# Mutating a minibinder against Rpo4

The target is Rpo4, a subunit of archaeal DNA-directed RNA polymerase.

Target sequence: MIGKEILEEKIIPQAEVREILEEILKNEEEPVYEQKVTLDFLRKFVKISREDAEKAIKELLNLSEKIKPKIAVKLVDLLPSDEDEVRAVFAKERFTLTNDEVGEILKVLDKYRPK

Starting binder: SEELARILFAALRNAIARLEAGNEDDREEIVEALLYVAAYLMELMDENDLFDPDDPEFVELFREAFDAVGRHGGPDFDDPEQQALYMRVKDRVQ

Nothing here rests on experiment: every structure and binding outcome is a computed prediction.

## Side chains along the binder's first two helices

The first mutant changes the binder's E to D at position 29, in helix 2, where the glutamate rests against target K44 and forms a salt bridge with it. Is this worth keeping? Not especially; predicted binding barely changes. D29 loses the packing but retains the salt bridge, suggesting that charge matters more than length here. The starting design remains the incumbent, the best so far and the basis for the next mutant.

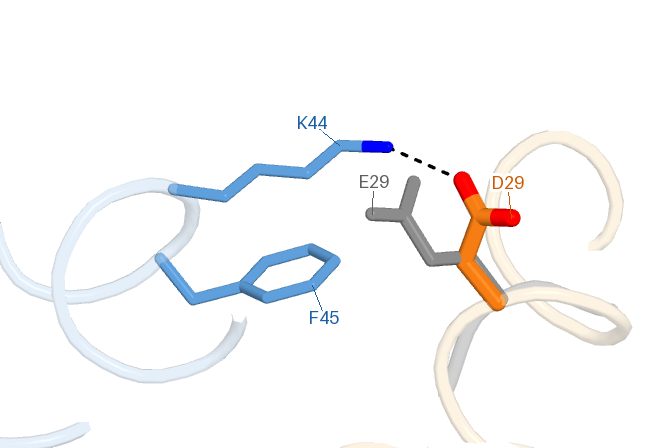
E to D at position 29, with the old side chain gray, the new one orange, and target K44 and F45 blue. Here and below, any dashes link polar atoms that lie close in one sampled model; some don't hold up in repeat predictions, and the text doesn't count them.

In helix 1, binder L4 only grazes target Q35. What happens if we go with L to E at position 4? Very little: modelled binding is roughly unchanged, and L4 stays. The glutamate hydrogen-bonds to Q35, and binder I7 picks up target L21. The cost of drawing a charged group out of water may offset those gains.

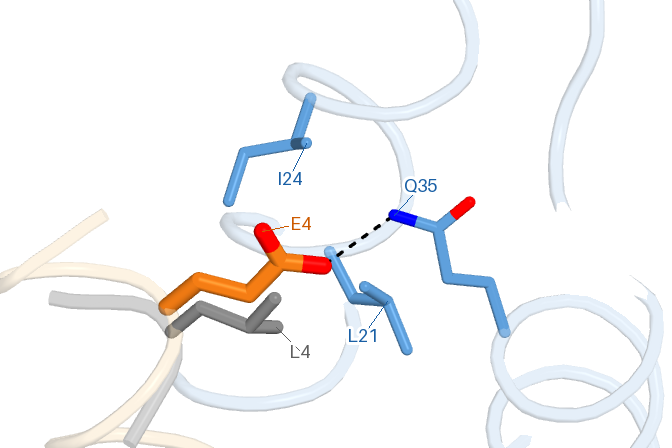
L to E at position 4, with target L21, I24 and Q35.

Binder I30, in helix 2, sits against target F41 and F45. Does I to A at position 30 help or hurt? It hurts predicted binding badly and is dropped. The mutant cannot be placed reliably on the target, so its contacts are unknown. Alanine is probably too small to cover the two aromatic rings.

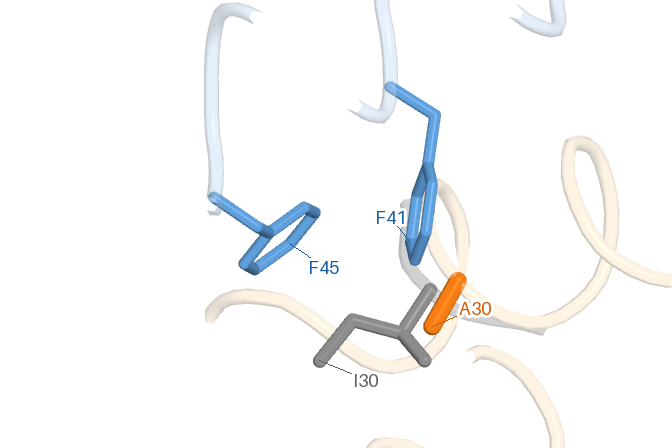
I to A at position 30, with target F41 and F45.

Nearby, binder E32 makes no consistent contact with the target. What's the verdict on E to H at position 32? Favorable: predicted binding is stronger, and this mutant becomes the incumbent. H32 lies against target V37, whose nonpolar surface likely suits a ring better than a carboxylate.

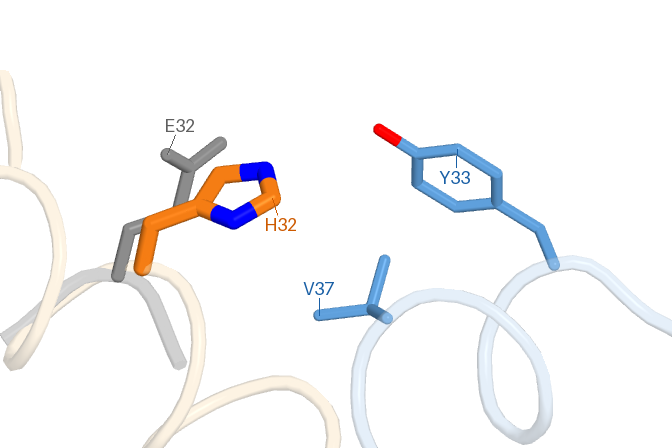
E to H at position 32, with target Y33 and V37.

Farther along helix 2, binder Y40 leans on target E34 and Q35 and hydrogen-bonds to the latter. Does Y to L at position 40 impair binding? Yes, severely in the prediction, so the incumbent stands. Leucine touches both residues but makes no hydrogen bond. It also lacks the broad aromatic face, which may be the greater loss.

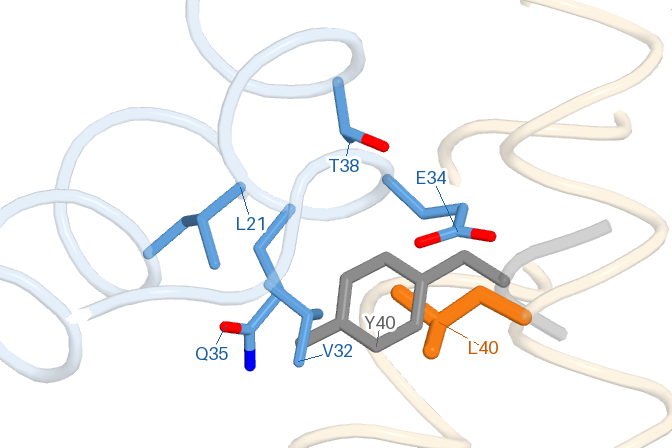
Y to L at position 40, with target residues including E34, Q35 and T38.

From helix 1, binder R18 stretches across target F41, F45 and L78 and hydrogen-bonds to the backbone of F45 and D77. Any benefit from R to K at position 18? None. It is a large predicted liability, and R18 stays. Lysine keeps only the packing with F45 and the bond to D77. Since the charge is unchanged, the site seems to need arginine's flat guanidinium group, which donates hydrogen bonds in several directions.

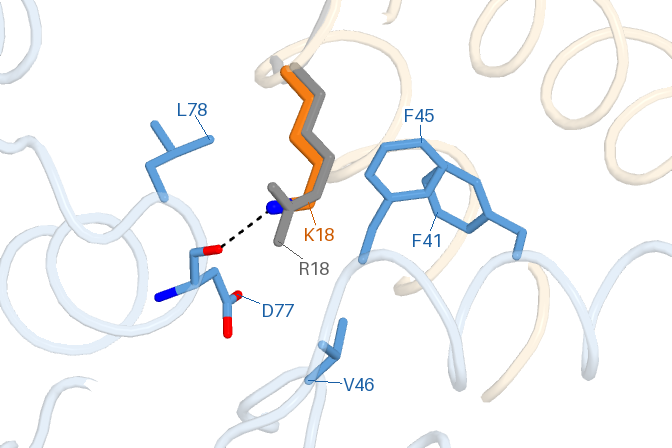
R to K at position 18, with target F41, F45, V46, D77 and L78.

Binder E3, near the start of helix 1, just brushes target I20 in the incumbent. Would E to D at position 3 be worth adopting? Not really; computed binding hardly moves, and E3 remains. The shorter aspartate has no lasting target contact, but there was apparently little to lose.

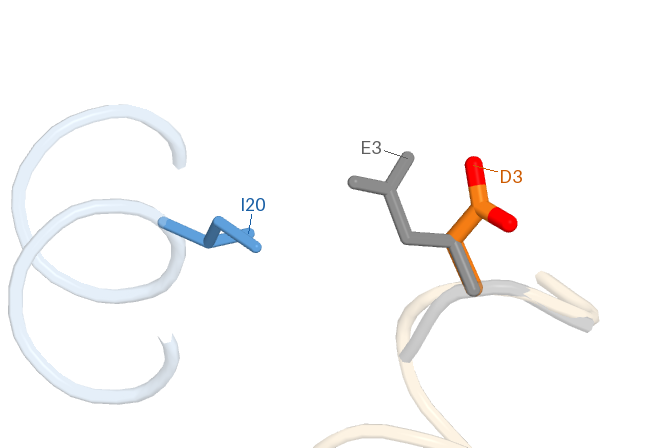
E to D at position 3, with target I20.

Back in helix 2, binder V37 rests on target T38. What happens with V to I at position 37? Predicted binding improves, and I37 joins H32 in the new incumbent. Isoleucine has the same partner, so the contacts alone don't explain the gain. Its extra carbon may fill the space more snugly.

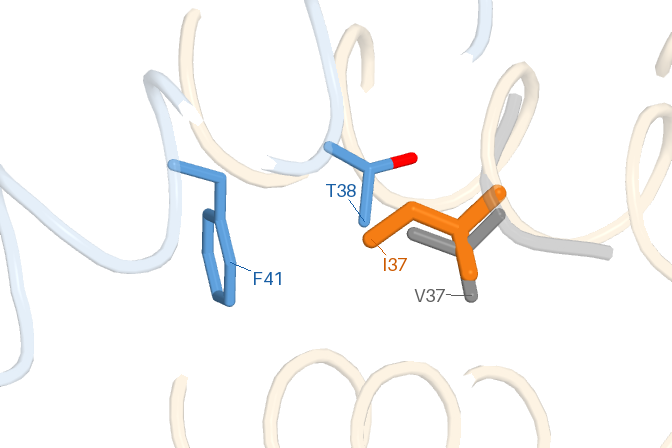
V to I at position 37, with target T38 and F41.

Binder E2, at the tip of helix 1, has no regular partner on the target. Does E to Q at position 2 help or hurt? Neither, by the prediction, and the mutation is set aside. Q2 skims target I6, while binder R13 comes near the similarly charged target K70. Removing this peripheral negative charge seems to matter little.

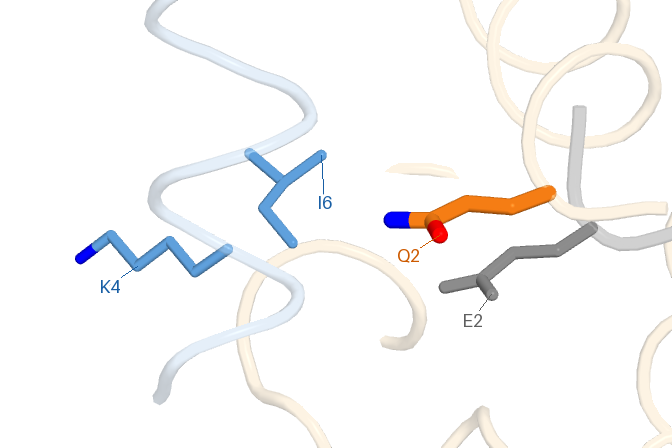
E to Q at position 2, with target K4 and I6.

## Facing the target helix from Y33 to F45

In the incumbent, binder E29 touches target K44 and F45 and holds its salt bridge to K44. What's the verdict on E to W at position 29? Unfavorable: modelled binding is weaker, so E29 stays.

Tryptophan spreads over target D40, F41, K44 and F45, and binder D26 takes over the salt bridge. However, binder I30 loses target F41 and binder H32 loses target V37. The bulky ring probably makes its own contacts at the expense of more useful ones nearby.

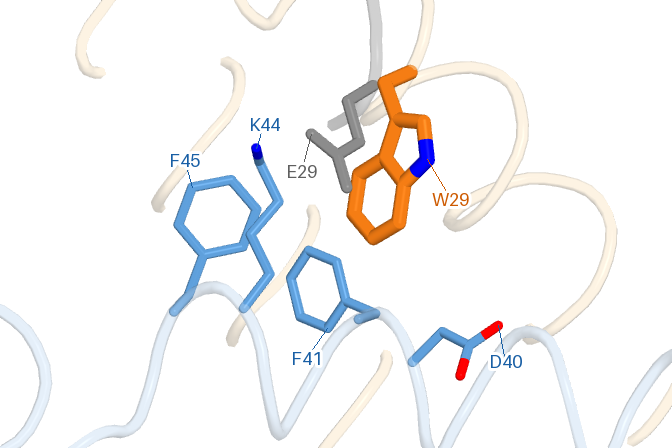
E to W at position 29, with target D40, F41, K44 and F45.

Binder A15, in helix 1, sets its methyl group against target F41. Does A to L at position 15 impair binding? Yes, the predicted loss is large, and alanine is retained. Leucine still meets F41, but binder I30 loses that ring, binder H32 loses target Y33, and binder R6 ends up near the positive target K10. The likely cause is crowding at a spot where the proteins sit close together.

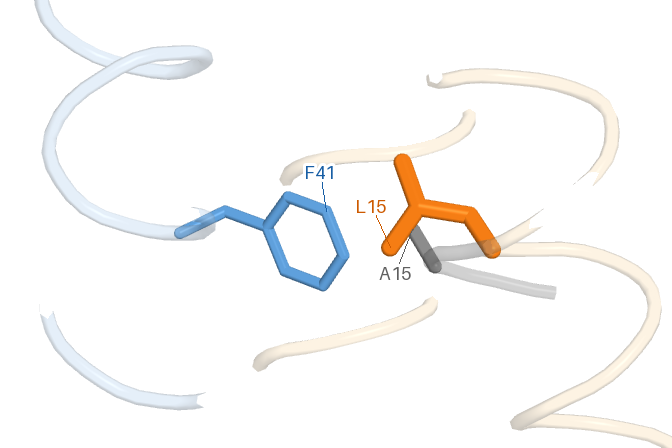
A to L at position 15, with target F41.

Also in helix 1, binder L8 makes only glancing contact with target T38. Any benefit from L to K at position 8? None; computed binding is far worse, and the mutant is discarded. K8 reaches target Q35 and hydrogen-bonds to T38, but binder H32 loses target Y33 and V37, and binder Y40 no longer packs against Q35. A charge tucked into this spot plausibly disturbs how helix 2 is seated.

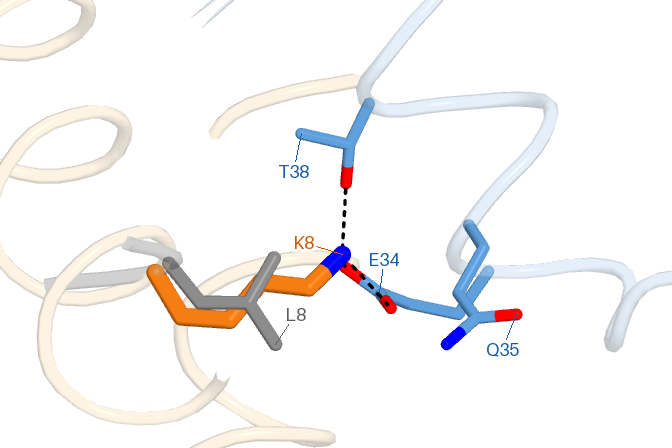
L to K at position 8, with target E34, Q35 and T38.

Binder I37 presses against target T38. Would I to N at position 37 be worth keeping? No, predicted binding declines steeply, and I37 stays. Asparagine scarcely reaches T38, and binder H32 loses target Y33, although binder Y40 gains target V32. With isoleucine ahead of valine and asparagine faring poorly, the position appears to reward nonpolar bulk.

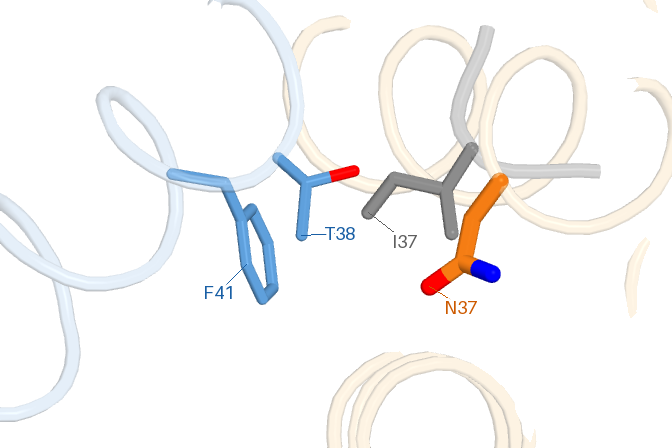
I to N at position 37, with target T38 and F41.

Binder Y40 still lies on target E34 and Q35, with its hydrogen bond to Q35. What happens if we go with Y to W at position 40? Modelled binding improves, and W40 enters the incumbent alongside H32 and I37. Tryptophan gives up the hydrogen bond but covers target T38 as well as E34 and Q35, while binder R6 settles against target K10. This suggests that broad aromatic packing matters more here than the bond does.

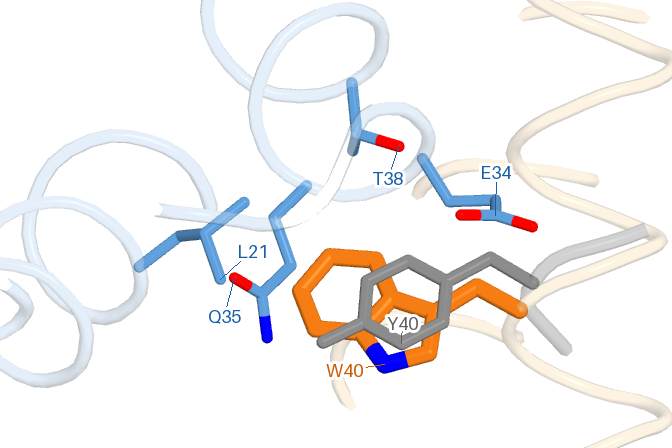
Y to W at position 40, with target L21, E34, Q35 and T38.

## The target's N-terminal stretch and the Q35 patch

In this incumbent, binder E2 lies against target I2 and I6. Does E to F at position 2 help or hurt? Neither: predicted binding is about the same, and E2 is kept. Phenylalanine touches the same isoleucines. With charged, neutral polar and aromatic residues faring alike, this position probably contributes little.

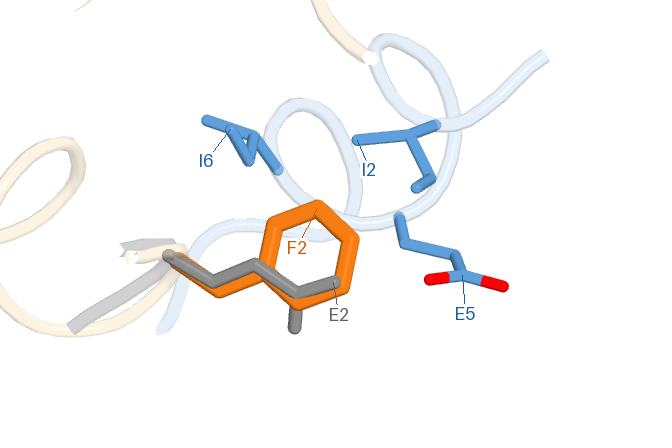
E to F at position 2, with target I2, E5 and I6.

Binder W40 spans target E34, Q35 and T38. What's the verdict on W to M at position 40? Strongly unfavorable: computed binding is much weaker, so the incumbent holds. Methionine keeps E34 and Q35 but loses T38. Binder R6 also stops packing against target K10, as does binder I37 against target F41. Like leucine, methionine seems a poor substitute for a wide, rigid ring.

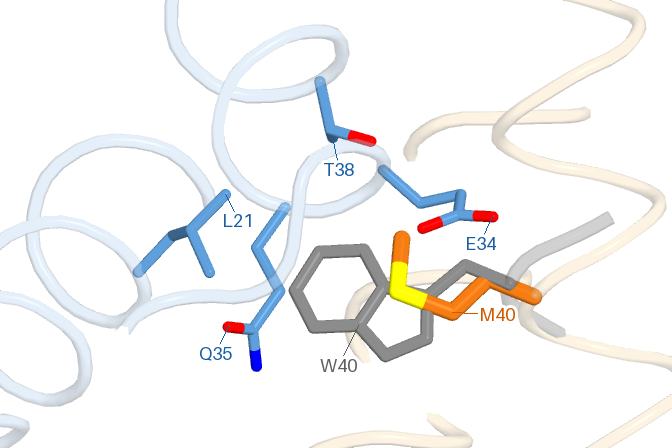
W to M at position 40, with target L21, E34, Q35 and T38.

Binder F51, in the loop after helix 2, is in faint contact with target G3. Does F to L at position 51 impair binding? No; predicted binding is left about intact, though with no gain F51 stays. Leucine finds no stable partner, and binder E2, L50 and F58 lose target I6, I2 and L7, respectively. These contacts with the target's N-terminal stretch apparently carry little weight.

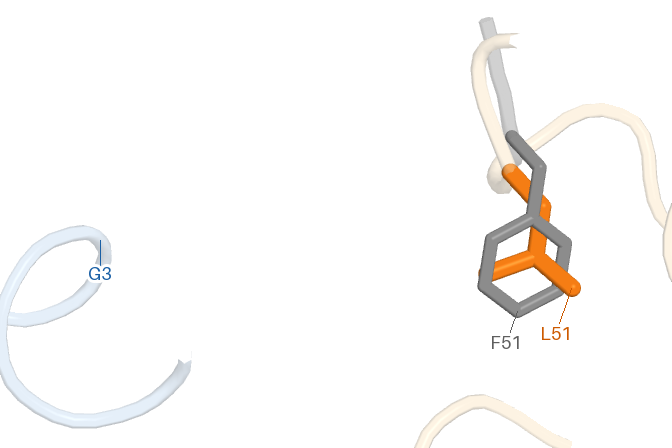
F to L at position 51, with target G3.

## The interface as a whole

The best design combines E to H at position 32, V to I at position 37 and Y to W at position 40, all in helix 2. It is predicted to bind far better than the start, and its interface is modelled with confidence.

Final binder: SEELARILFAALRNAIARLEAGNEDDREEIVHALLYIAAWLMELMDENDLFDPDDPEFVELFREAFDAVGRHGGPDFDDPEQQALYMRVKDRVQ

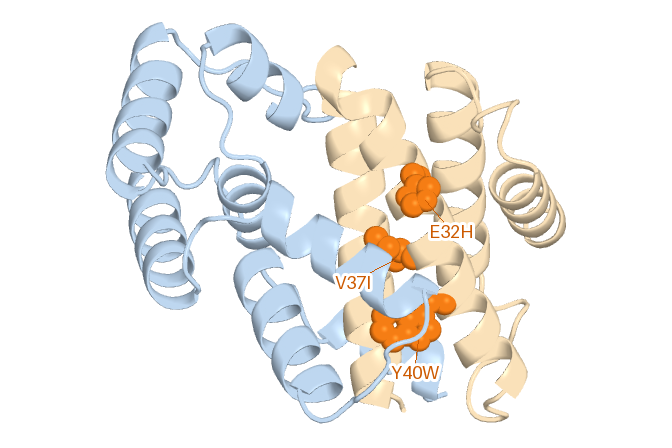
The final complex, with the target pale blue, the binder pale orange, and side chains that differ from the start as orange spheres.

The predictions favor a binder that fits closely along the target helix from Y33 to F45. Around target F41 and F45, they favor a small alanine at binder position 15, a substantial hydrophobic residue such as isoleucine at 30, and arginine at 18 to bond with the target's backbone. Either acidic residue serves at 29, opposite target K44.

Toward the other end of that helix, they favor histidine at binder position 32 against target Y33 and V37, isoleucine at 37 against target T38 and F41, and a large aromatic at 40 over target E34, Q35 and T38, with tryptophan the best of those tried. Binder positions 2, 3, 4 and 51 tolerate the tested mutations without a predicted gain.

The changes to avoid, according to the predictions, are added bulk at 15 or 29, lysine at 8 or 18, a trimmed side chain at 30, a polar one at 37, and loss of the ring at 40. As positions 8 and 29 show, a residue can gain contacts while predicted binding falls, so check what its neighbors lose.